Scientist: The binder covers a patch made of a helix, neighbouring strands and a long loop on its target, an EthD family reductase from Actinomycetes.

The target sequence is: MSKKILTVFTEPVSPEREAEFDKWYSETHVPDVTAIPGVLSVRRFKLPDAEATGAGLADGRRYLAIYELDVDDTRKLDEEMTARITDGRFSMSDALTMDPAPVTVYWDEIPLP

The starting design, a 69-residue minibinder, is: MIKIKFSRMYVAYEALRVENEPEKMGKEMLKRLLRYFERVAEYSDDPEQREAAKAAVEKIKELLKKLDQ

The two are predicted to dock like this:
């Protein structure tokens, strides 16, 4: 049993559709993903408006979702998410841009004392 | 050449949209997806993703030619 997280950086397709993107993500996408066994919880964050951020994974993506996971093999989770998007159990939105495309990264926990 | 990991879910989803719902794709969306799949075809660490991306690139180029007429 191993604790991990999945980070997903995303961006809406346009300012006009940002509210649509945000609503879909919180009300549809998050429930779809958290329905998968081993996905424990999710928190969503938005990059602050005030300061320019440095270079990094954000790189034009102002939204971050952090999924807490209890899975042995992240490849199985990838396969399950792919299956559910393919068979329509995930309801996707075209308010999510692919330019820049989402960045998805799995992280292993480093336990703290 | 450095290879990188691309999301299995997003690559699969977008490829399915191009294949099954091309009429819903506008010219600007197709251009964005072309750039995305060209990067997947070149840089993905998964050979199956690279092949799928190459097919998507060819399909998108065909669609863009039709839209230019």
């Amino acid at each position: 049993m191993s604790k991990k997280i999945l980070t997903v950086f995303t961006e809406p397709v346009s300012p006009e559709r940002e509210a649509e993107f945000d609503k879909w993500y919180s009300e549809t996408h998050v429930p779809d993903v958290t329905a998968i066994p081993g996905v424990l919880s999710v928190r969503r964050f938005k990059l602050p408006d005030a300061e320019a951020t440095g270079a990094g994974l954000a790189d034009g993506r102002r939204y971050l979702a952090i999924y807490e996971l209890d899975v042995d093999d992240t490849r199985k989770l990838d396969e399950e998410m792919t299956a559910r998007i393919t068979d329509g159990r995930f309801s996707m939105s075209d308010a999510l841009t692919m330019d820049p495309a989402p960045v998805t990264v799995y992280w292993d926990e480093i336990p703290l004392p | 050449m450095i290879k990188i990991k691309f999301s299995r879910m997003y690559v699969a989803y977008e490829a399915l949209r191009v294949e099954n719902e091309p009429e819903k794709m506008g010219k600007e969306m197709l251009k964005r997806l072309l750039r995305y799949f060209e990067r997947v075809a070149e840089y993905s660490d998964d050979p199956e993703q690279r092949e799928a991306a190459k097919a998507a690139v060819e399909k998108i180029k065909e669609l863009l030619k039709k839209l230019d007429q």

How do they meet?

Colleague: The binder's first helix lies against the target's helix and loop, while its second meets the loop around target Met98 and Asp99. All structures and outcomes here are computed, with each effect judged from a predicted interface rather than measured.

Scientist: What does M29E, in the binder's second helix, do?

Colleague: It is predicted to bind much more tightly and becomes the working design. Met29 has no lasting target contact, and Glu29 only grazes target Asp94, a like charge, so the contacts don't explain the gain.

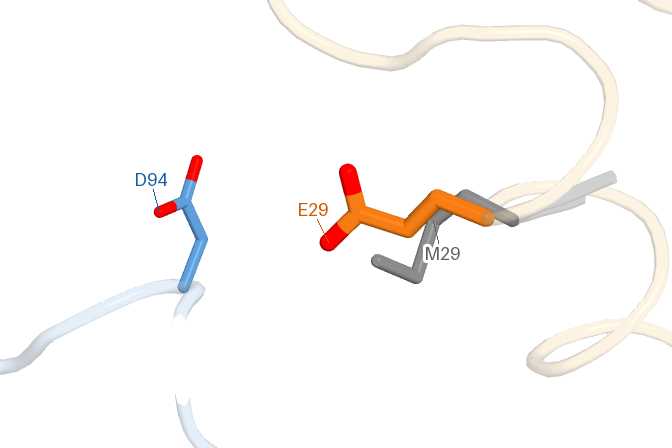
M29E is shown near target Asp94, with the old side chain gray, the new one orange and target residues blue. Here and below, any dashes link polar atoms that lie close in one sampled model; a bond that most other predictions lack is treated as absent in the text.

Scientist: And L16K, in the first helix?

Colleague: Predicted binding is essentially unchanged, so Leu16 stays. Both side chains rest against target Thr86, and lysine adds a hydrogen bond to its backbone without evident benefit.

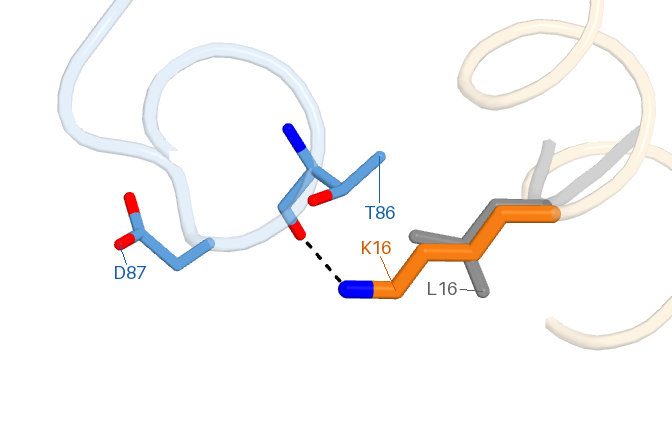
L16K is shown with target Thr86 and Asp87.

Scientist: What about M9Y, L16H and R32V together?

Colleague: The modelled interface deteriorates. Tyr9 keeps methionine's contacts with target Met81, Ile85 and Phe90 and reaches target His29, but loses the packing and backbone hydrogen bond at Thr82. His16 hydrogen-bonds to target Ile85's backbone, and Val32 adds target Met98, while binder Arg8 loses its salt bridge to target Glu79. No single substitution can be blamed.

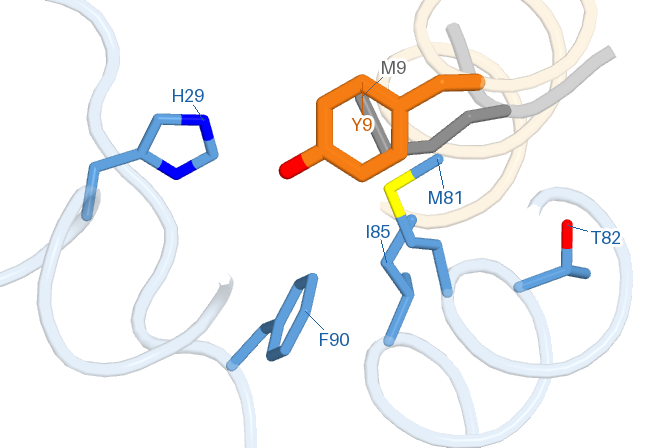
M9Y is shown with target His29, Met81, Thr82, Ile85 and Phe90.

Scientist: Suppose M9W is the only substitution?

Colleague: That is predicted to bind far worse. Flexible Met9 fits among target Met81, Thr82, Ile85 and Phe90, whereas the tryptophan variant has no reliable placement. The rigid ring may be hard to accommodate in this setting.

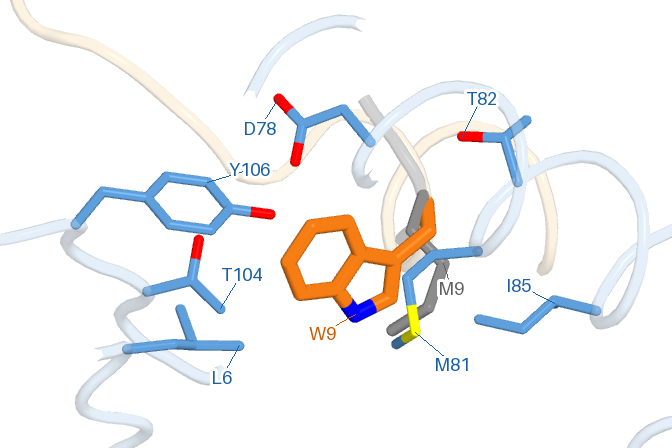
M9W is shown with target residues including Met81, Thr82 and Ile85.

Scientist: And M9W combined with S7A and R8P?

Colleague: This version is predicted to bind better and becomes the working design. Trp9 sits against target Asp78, Met81, Thr82, Ile85 and Thr104, keeping the backbone hydrogen bond to Thr82. Ala7 rests on target Thr104, which serine only brushed. Pro8 gives up arginine's salt bridges to target Asp78 and Glu79 but touches Asp78, which now pairs with binder Lys5. Since tryptophan alone does poorly, its neighbours probably help seat it; proline suits the start of a helix.

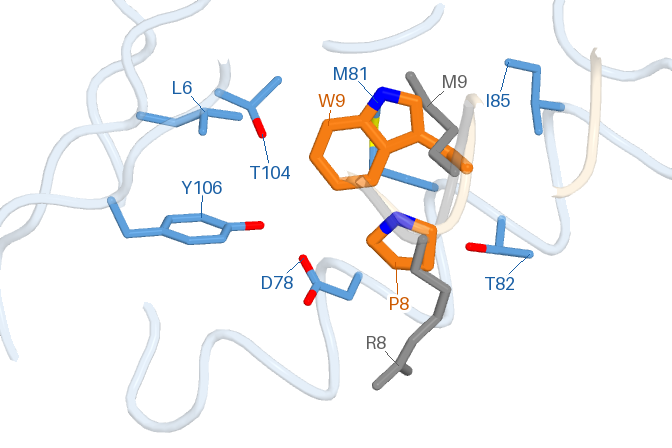
M9W and R8P are shown with target residues including Asp78, Met81, Ile85 and Thr104.

Scientist: How do E29N and R32H fare?

Colleague: The pair is predicted to bind more weakly. Asn29 removes the like charge near target Asp94 but makes no lasting contact. His32 keeps arginine's contact with target Asp99 and loses target Val13. Arginine's reach and charge may matter beside this acidic loop.

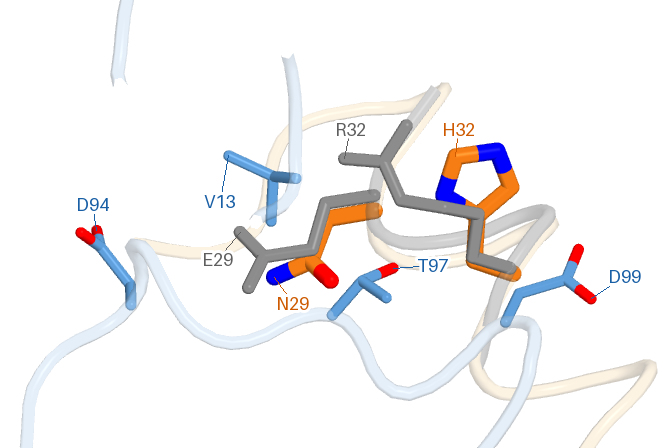
R32H and E29N are shown with target Val13, Asp94, Thr97 and Asp99.

Scientist: What happens with A12L and Y36R?

Colleague: The modelled interface deteriorates sharply, and the binder's position becomes uncertain. In the working design, Ala12 just reaches target Thr82 and Thr86, and Tyr36 lies on target Met98 and Ala101. Crowding at the first site or losing the ring at the second could be responsible.

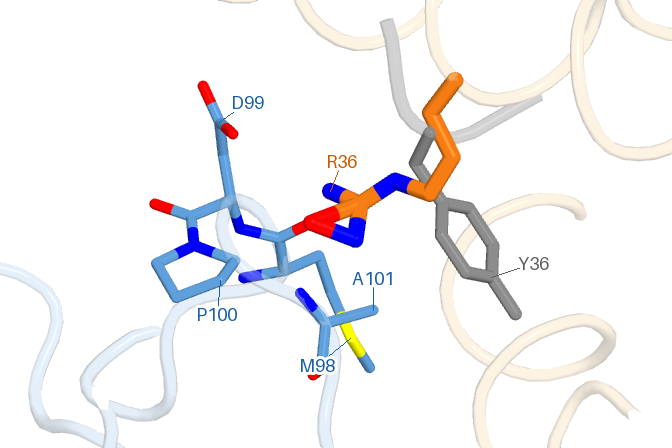
Y36R is shown with target Met98, Asp99, Pro100 and Ala101.

Scientist: And A12M with E29D?

Colleague: Predicted binding is much weaker. Met12 presses on target Thr82, but binder Trp9 stops packing there and Leu16 leaves target Thr86. The shorter Asp29 has no stable contact. A larger residue 12 may push the helices apart, though this trial doesn't isolate it.

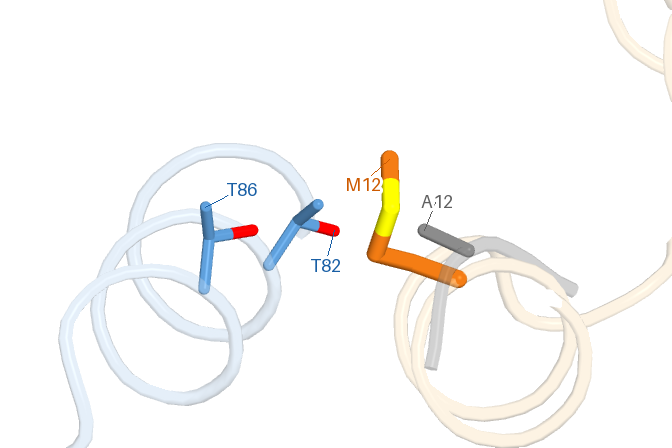
A12M is shown with target Thr82 and Thr86.

Scientist: What do P8S, R32L and L33I do?

Colleague: Together they are predicted to bind far worse. Ser8 only skims target Asp78, where proline was seated. Leu32 keeps target Asp99 but loses target Val13, and Ile33, branched near the backbone, hardly reaches target Met98, which leucine covered. Several small losses may add up.

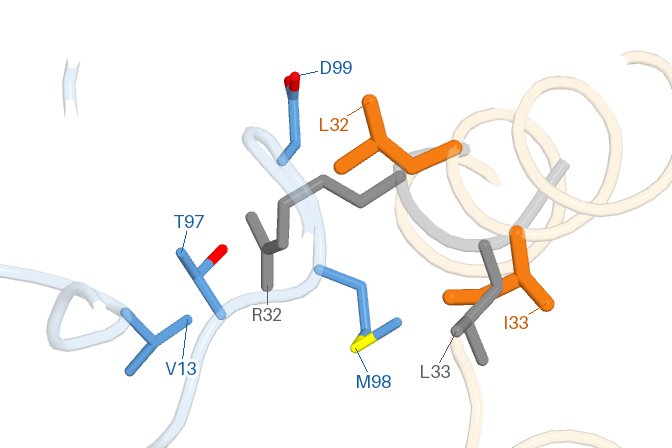
R32L and L33I are shown with target Val13, Thr97, Met98 and Asp99.

Scientist: How about P8W with E14I?

Colleague: The modelled interface deteriorates greatly. Trp8 makes a backbone hydrogen bond with target Asp78 and contacts Thr82, while Ile14 adds target Ala101 to glutamate's Met98 contact. But the binder shifts, Trp9 leaves target Asp78 and Thr104, and Lys5 loses its salt bridge. The new contacts seem to cost the existing fit.

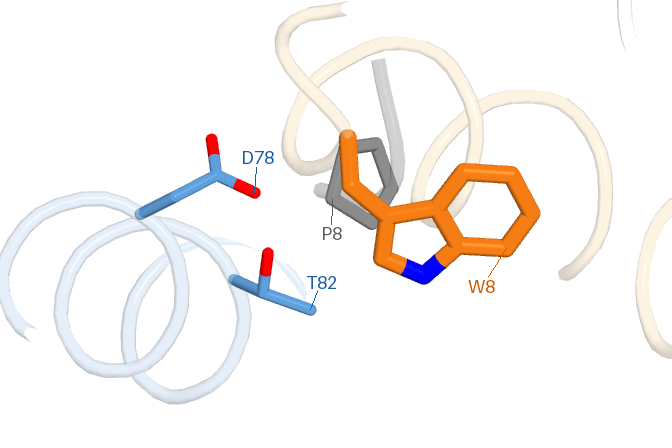
P8W is shown with target Asp78 and Thr82.

Scientist: And E14F with Y36L?

Colleague: That design is predicted to bind much more weakly. Phe14 adds target Leu96 to the Met98 contact, but Leu36 scarcely meets target Met98 and Ala101, where tyrosine lay. Binder Tyr10 also leaves Met98, and Trp9 loses its hydrogen bond to target Thr82. Either added bulk or the missing ring might be at fault.

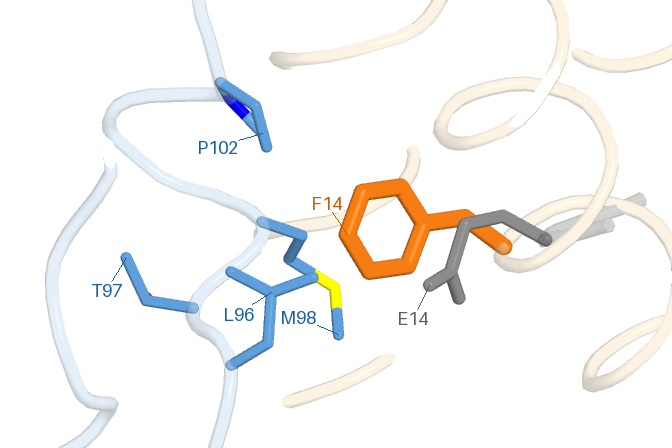
E14F is shown with target Leu96, Thr97, Met98 and Pro102.

Scientist: What does Y10I do by itself?

Colleague: It is predicted to bind far worse. Tyr10 spans target Leu96, Met98 and Pro102, whereas isoleucine reaches only Pro102. Binder Tyr13 and Arg32 gain hydrogen bonds to the target's loop backbone, but these apparently cannot replace a broad ring on that nonpolar surface.

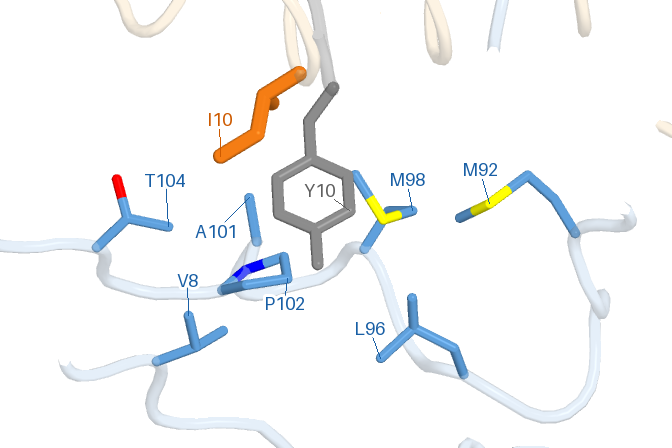
Y10I is shown with target residues including Leu96, Met98 and Pro102.

Scientist: And L33F alone?

Colleague: The modelled interface deteriorates markedly. Leu33 lies against target Met98, but phenylalanine makes no lasting target contact, and binder Arg35 stops packing against target Asp99. Leucine's shape seems to matter more than hydrophobicity alone.

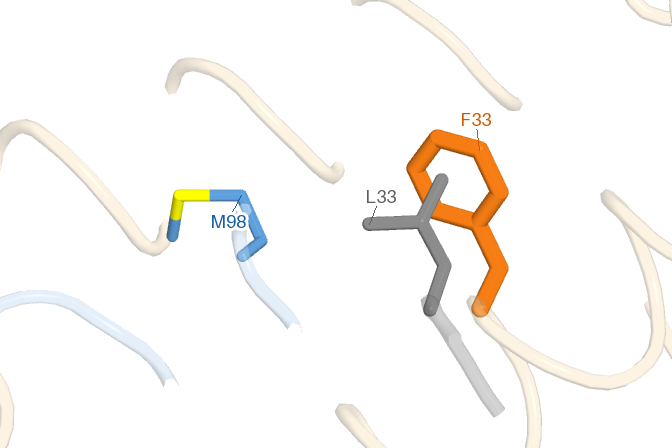
L33F is shown with target Met98.

Scientist: What comes of A7S and R35A?

Colleague: Much weaker binding is predicted. Ser7 touches target Thr104 as alanine does, but Ala35 loses arginine's packing and salt bridge with target Asp99. Binder Trp9 also loses its hydrogen bond to target Thr82. The missing charge pair is a plausible cause, though untested alone.

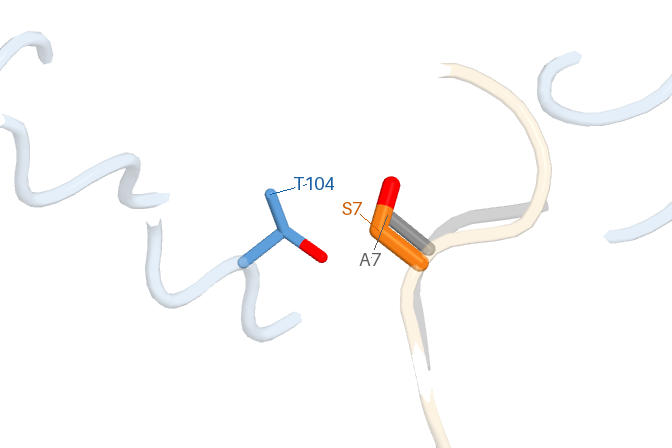
A7S is shown with target Thr104.

Scientist: And A7L with L33V?

Colleague: The pair is predicted to bind far worse, with no dependable binding position. Leucine may be too large where Ala7 meets target Thr104, and valine too short to replace Leu33 against target Met98.

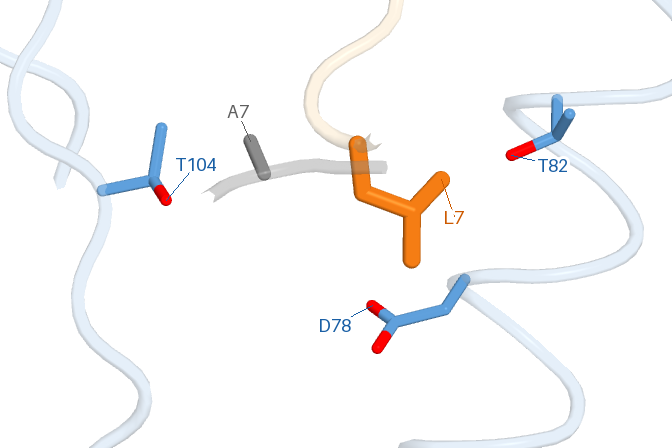
A7L, laid onto the earlier design's pose, is shown with target Asp78, Thr82 and Thr104.

Scientist: What about M1S and E14G?

Colleague: The modelled interface improves, and this becomes the working design. Residue 1 has no lasting target contact either way, and Gly14 gives up glutamate's contact with target Met98. Meanwhile binder Trp9 gains target Leu6, and Tyr10 gains target Val8 and Thr104, although Trp9 stops packing on target Thr82 and Tyr13 leaves target Ile85. Removing a side chain may let the rings settle toward the strands, but neither substitution is isolated.

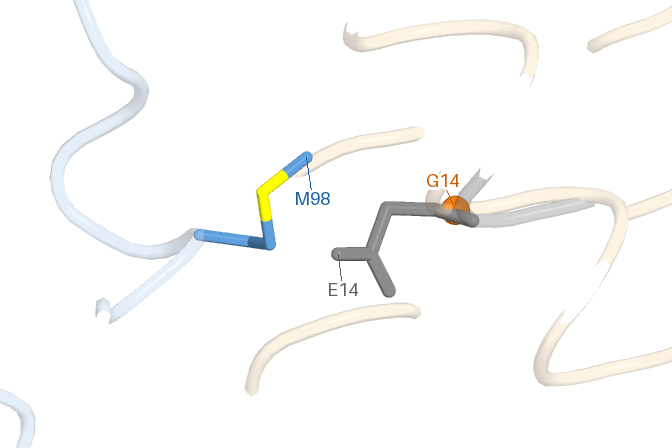
E14G is shown with target Met98.

Scientist: How do R32V and R35G compare with that?

Colleague: They are predicted to bind more weakly. Val32 keeps target Asp99 and trades target Val13 for Met98, while Gly35 loses the Asp99 salt bridge. Removing both positive charges probably suits this acidic spot poorly, and glycine may loosen the helix.

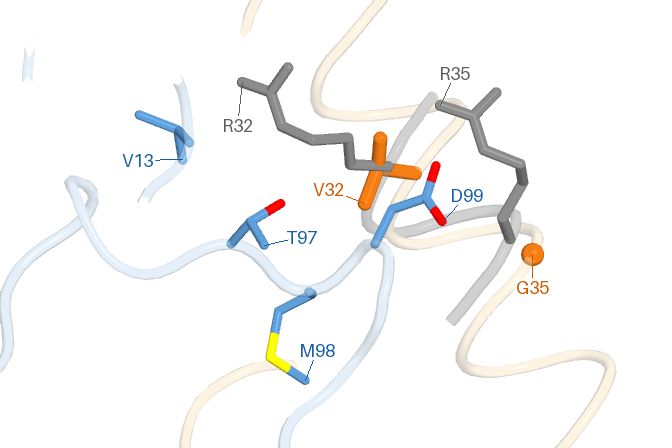
R32V and R35G are shown with target Val13, Thr97, Met98 and Asp99.

Scientist: And Y10D, Y13S and R35N?

Colleague: The modelled interface deteriorates severely. Asp10 touches target Met98 and Pro102 but loses tyrosine's contacts with target Val8, Leu96 and Thr104. Ser13 only grazes the surface, whereas Tyr13 covered target Met92 and Met98 and hydrogen-bonded to Ser93's backbone. Asn35 replaces the salt bridge to target Asp99 with a hydrogen bond. Binder Arg17 gains loop contacts, which seemingly cannot offset these losses.

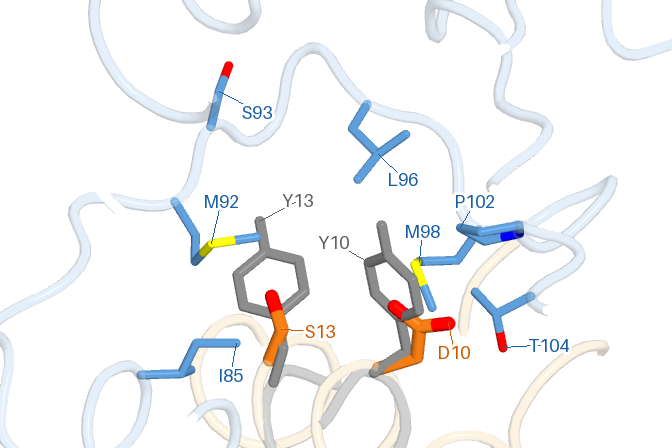
Y10D and Y13S are shown with target residues including Met92, Ser93, Leu96 and Pro102.

Scientist: Which design is best overall?

Colleague: The one carrying M1S, S7A, R8P, M9W, E14G and M29E. It is predicted to bind much more tightly than the start, with a confidently modelled interface.

Its sequence is: SIKIKFAPWYVAYGALRVENEPEKMGKEELKRLLRYFERVAEYSDDPEQREAAKAAVEKIKELLKKLDQ

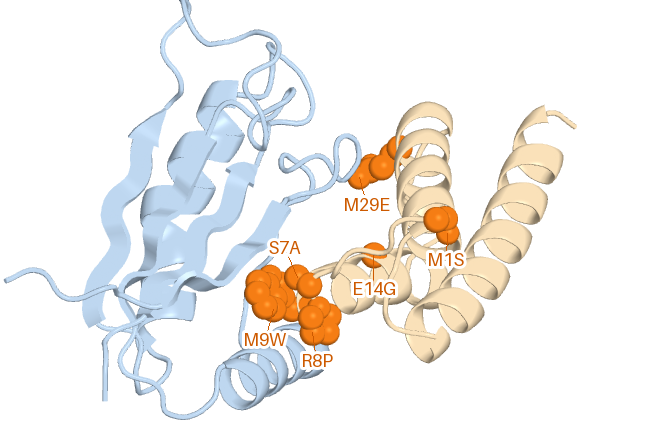
The final complex has the target in pale blue, the binder in pale orange and side chains differing from the start as orange spheres.

Scientist: So what does this target want from a binder?

Colleague: The predictions favor aromatic rings along the binder's first helix: Trp9 against target Leu6, Met81 and Ile85, Tyr10 across target Val8, Leu96 and Pro102, and Tyr13 on target Met92 and Met98. The tryptophan is favored in company with Ala7 and Pro8. On the second helix, they favor Leu33 and Tyr36 around target Met98, Arg32 and Arg35 beside target Asp99, and Glu29, for reasons the contacts leave unclear. Binder position 16 accepts leucine or lysine.

They argue against shrinking Tyr10 or putting phenylalanine at 33. On weaker evidence, from combined substitutions, they also favor keeping binder positions 7, 12 and 14 small, and avoiding the loss of either arginine or of the rings at 13 and 36.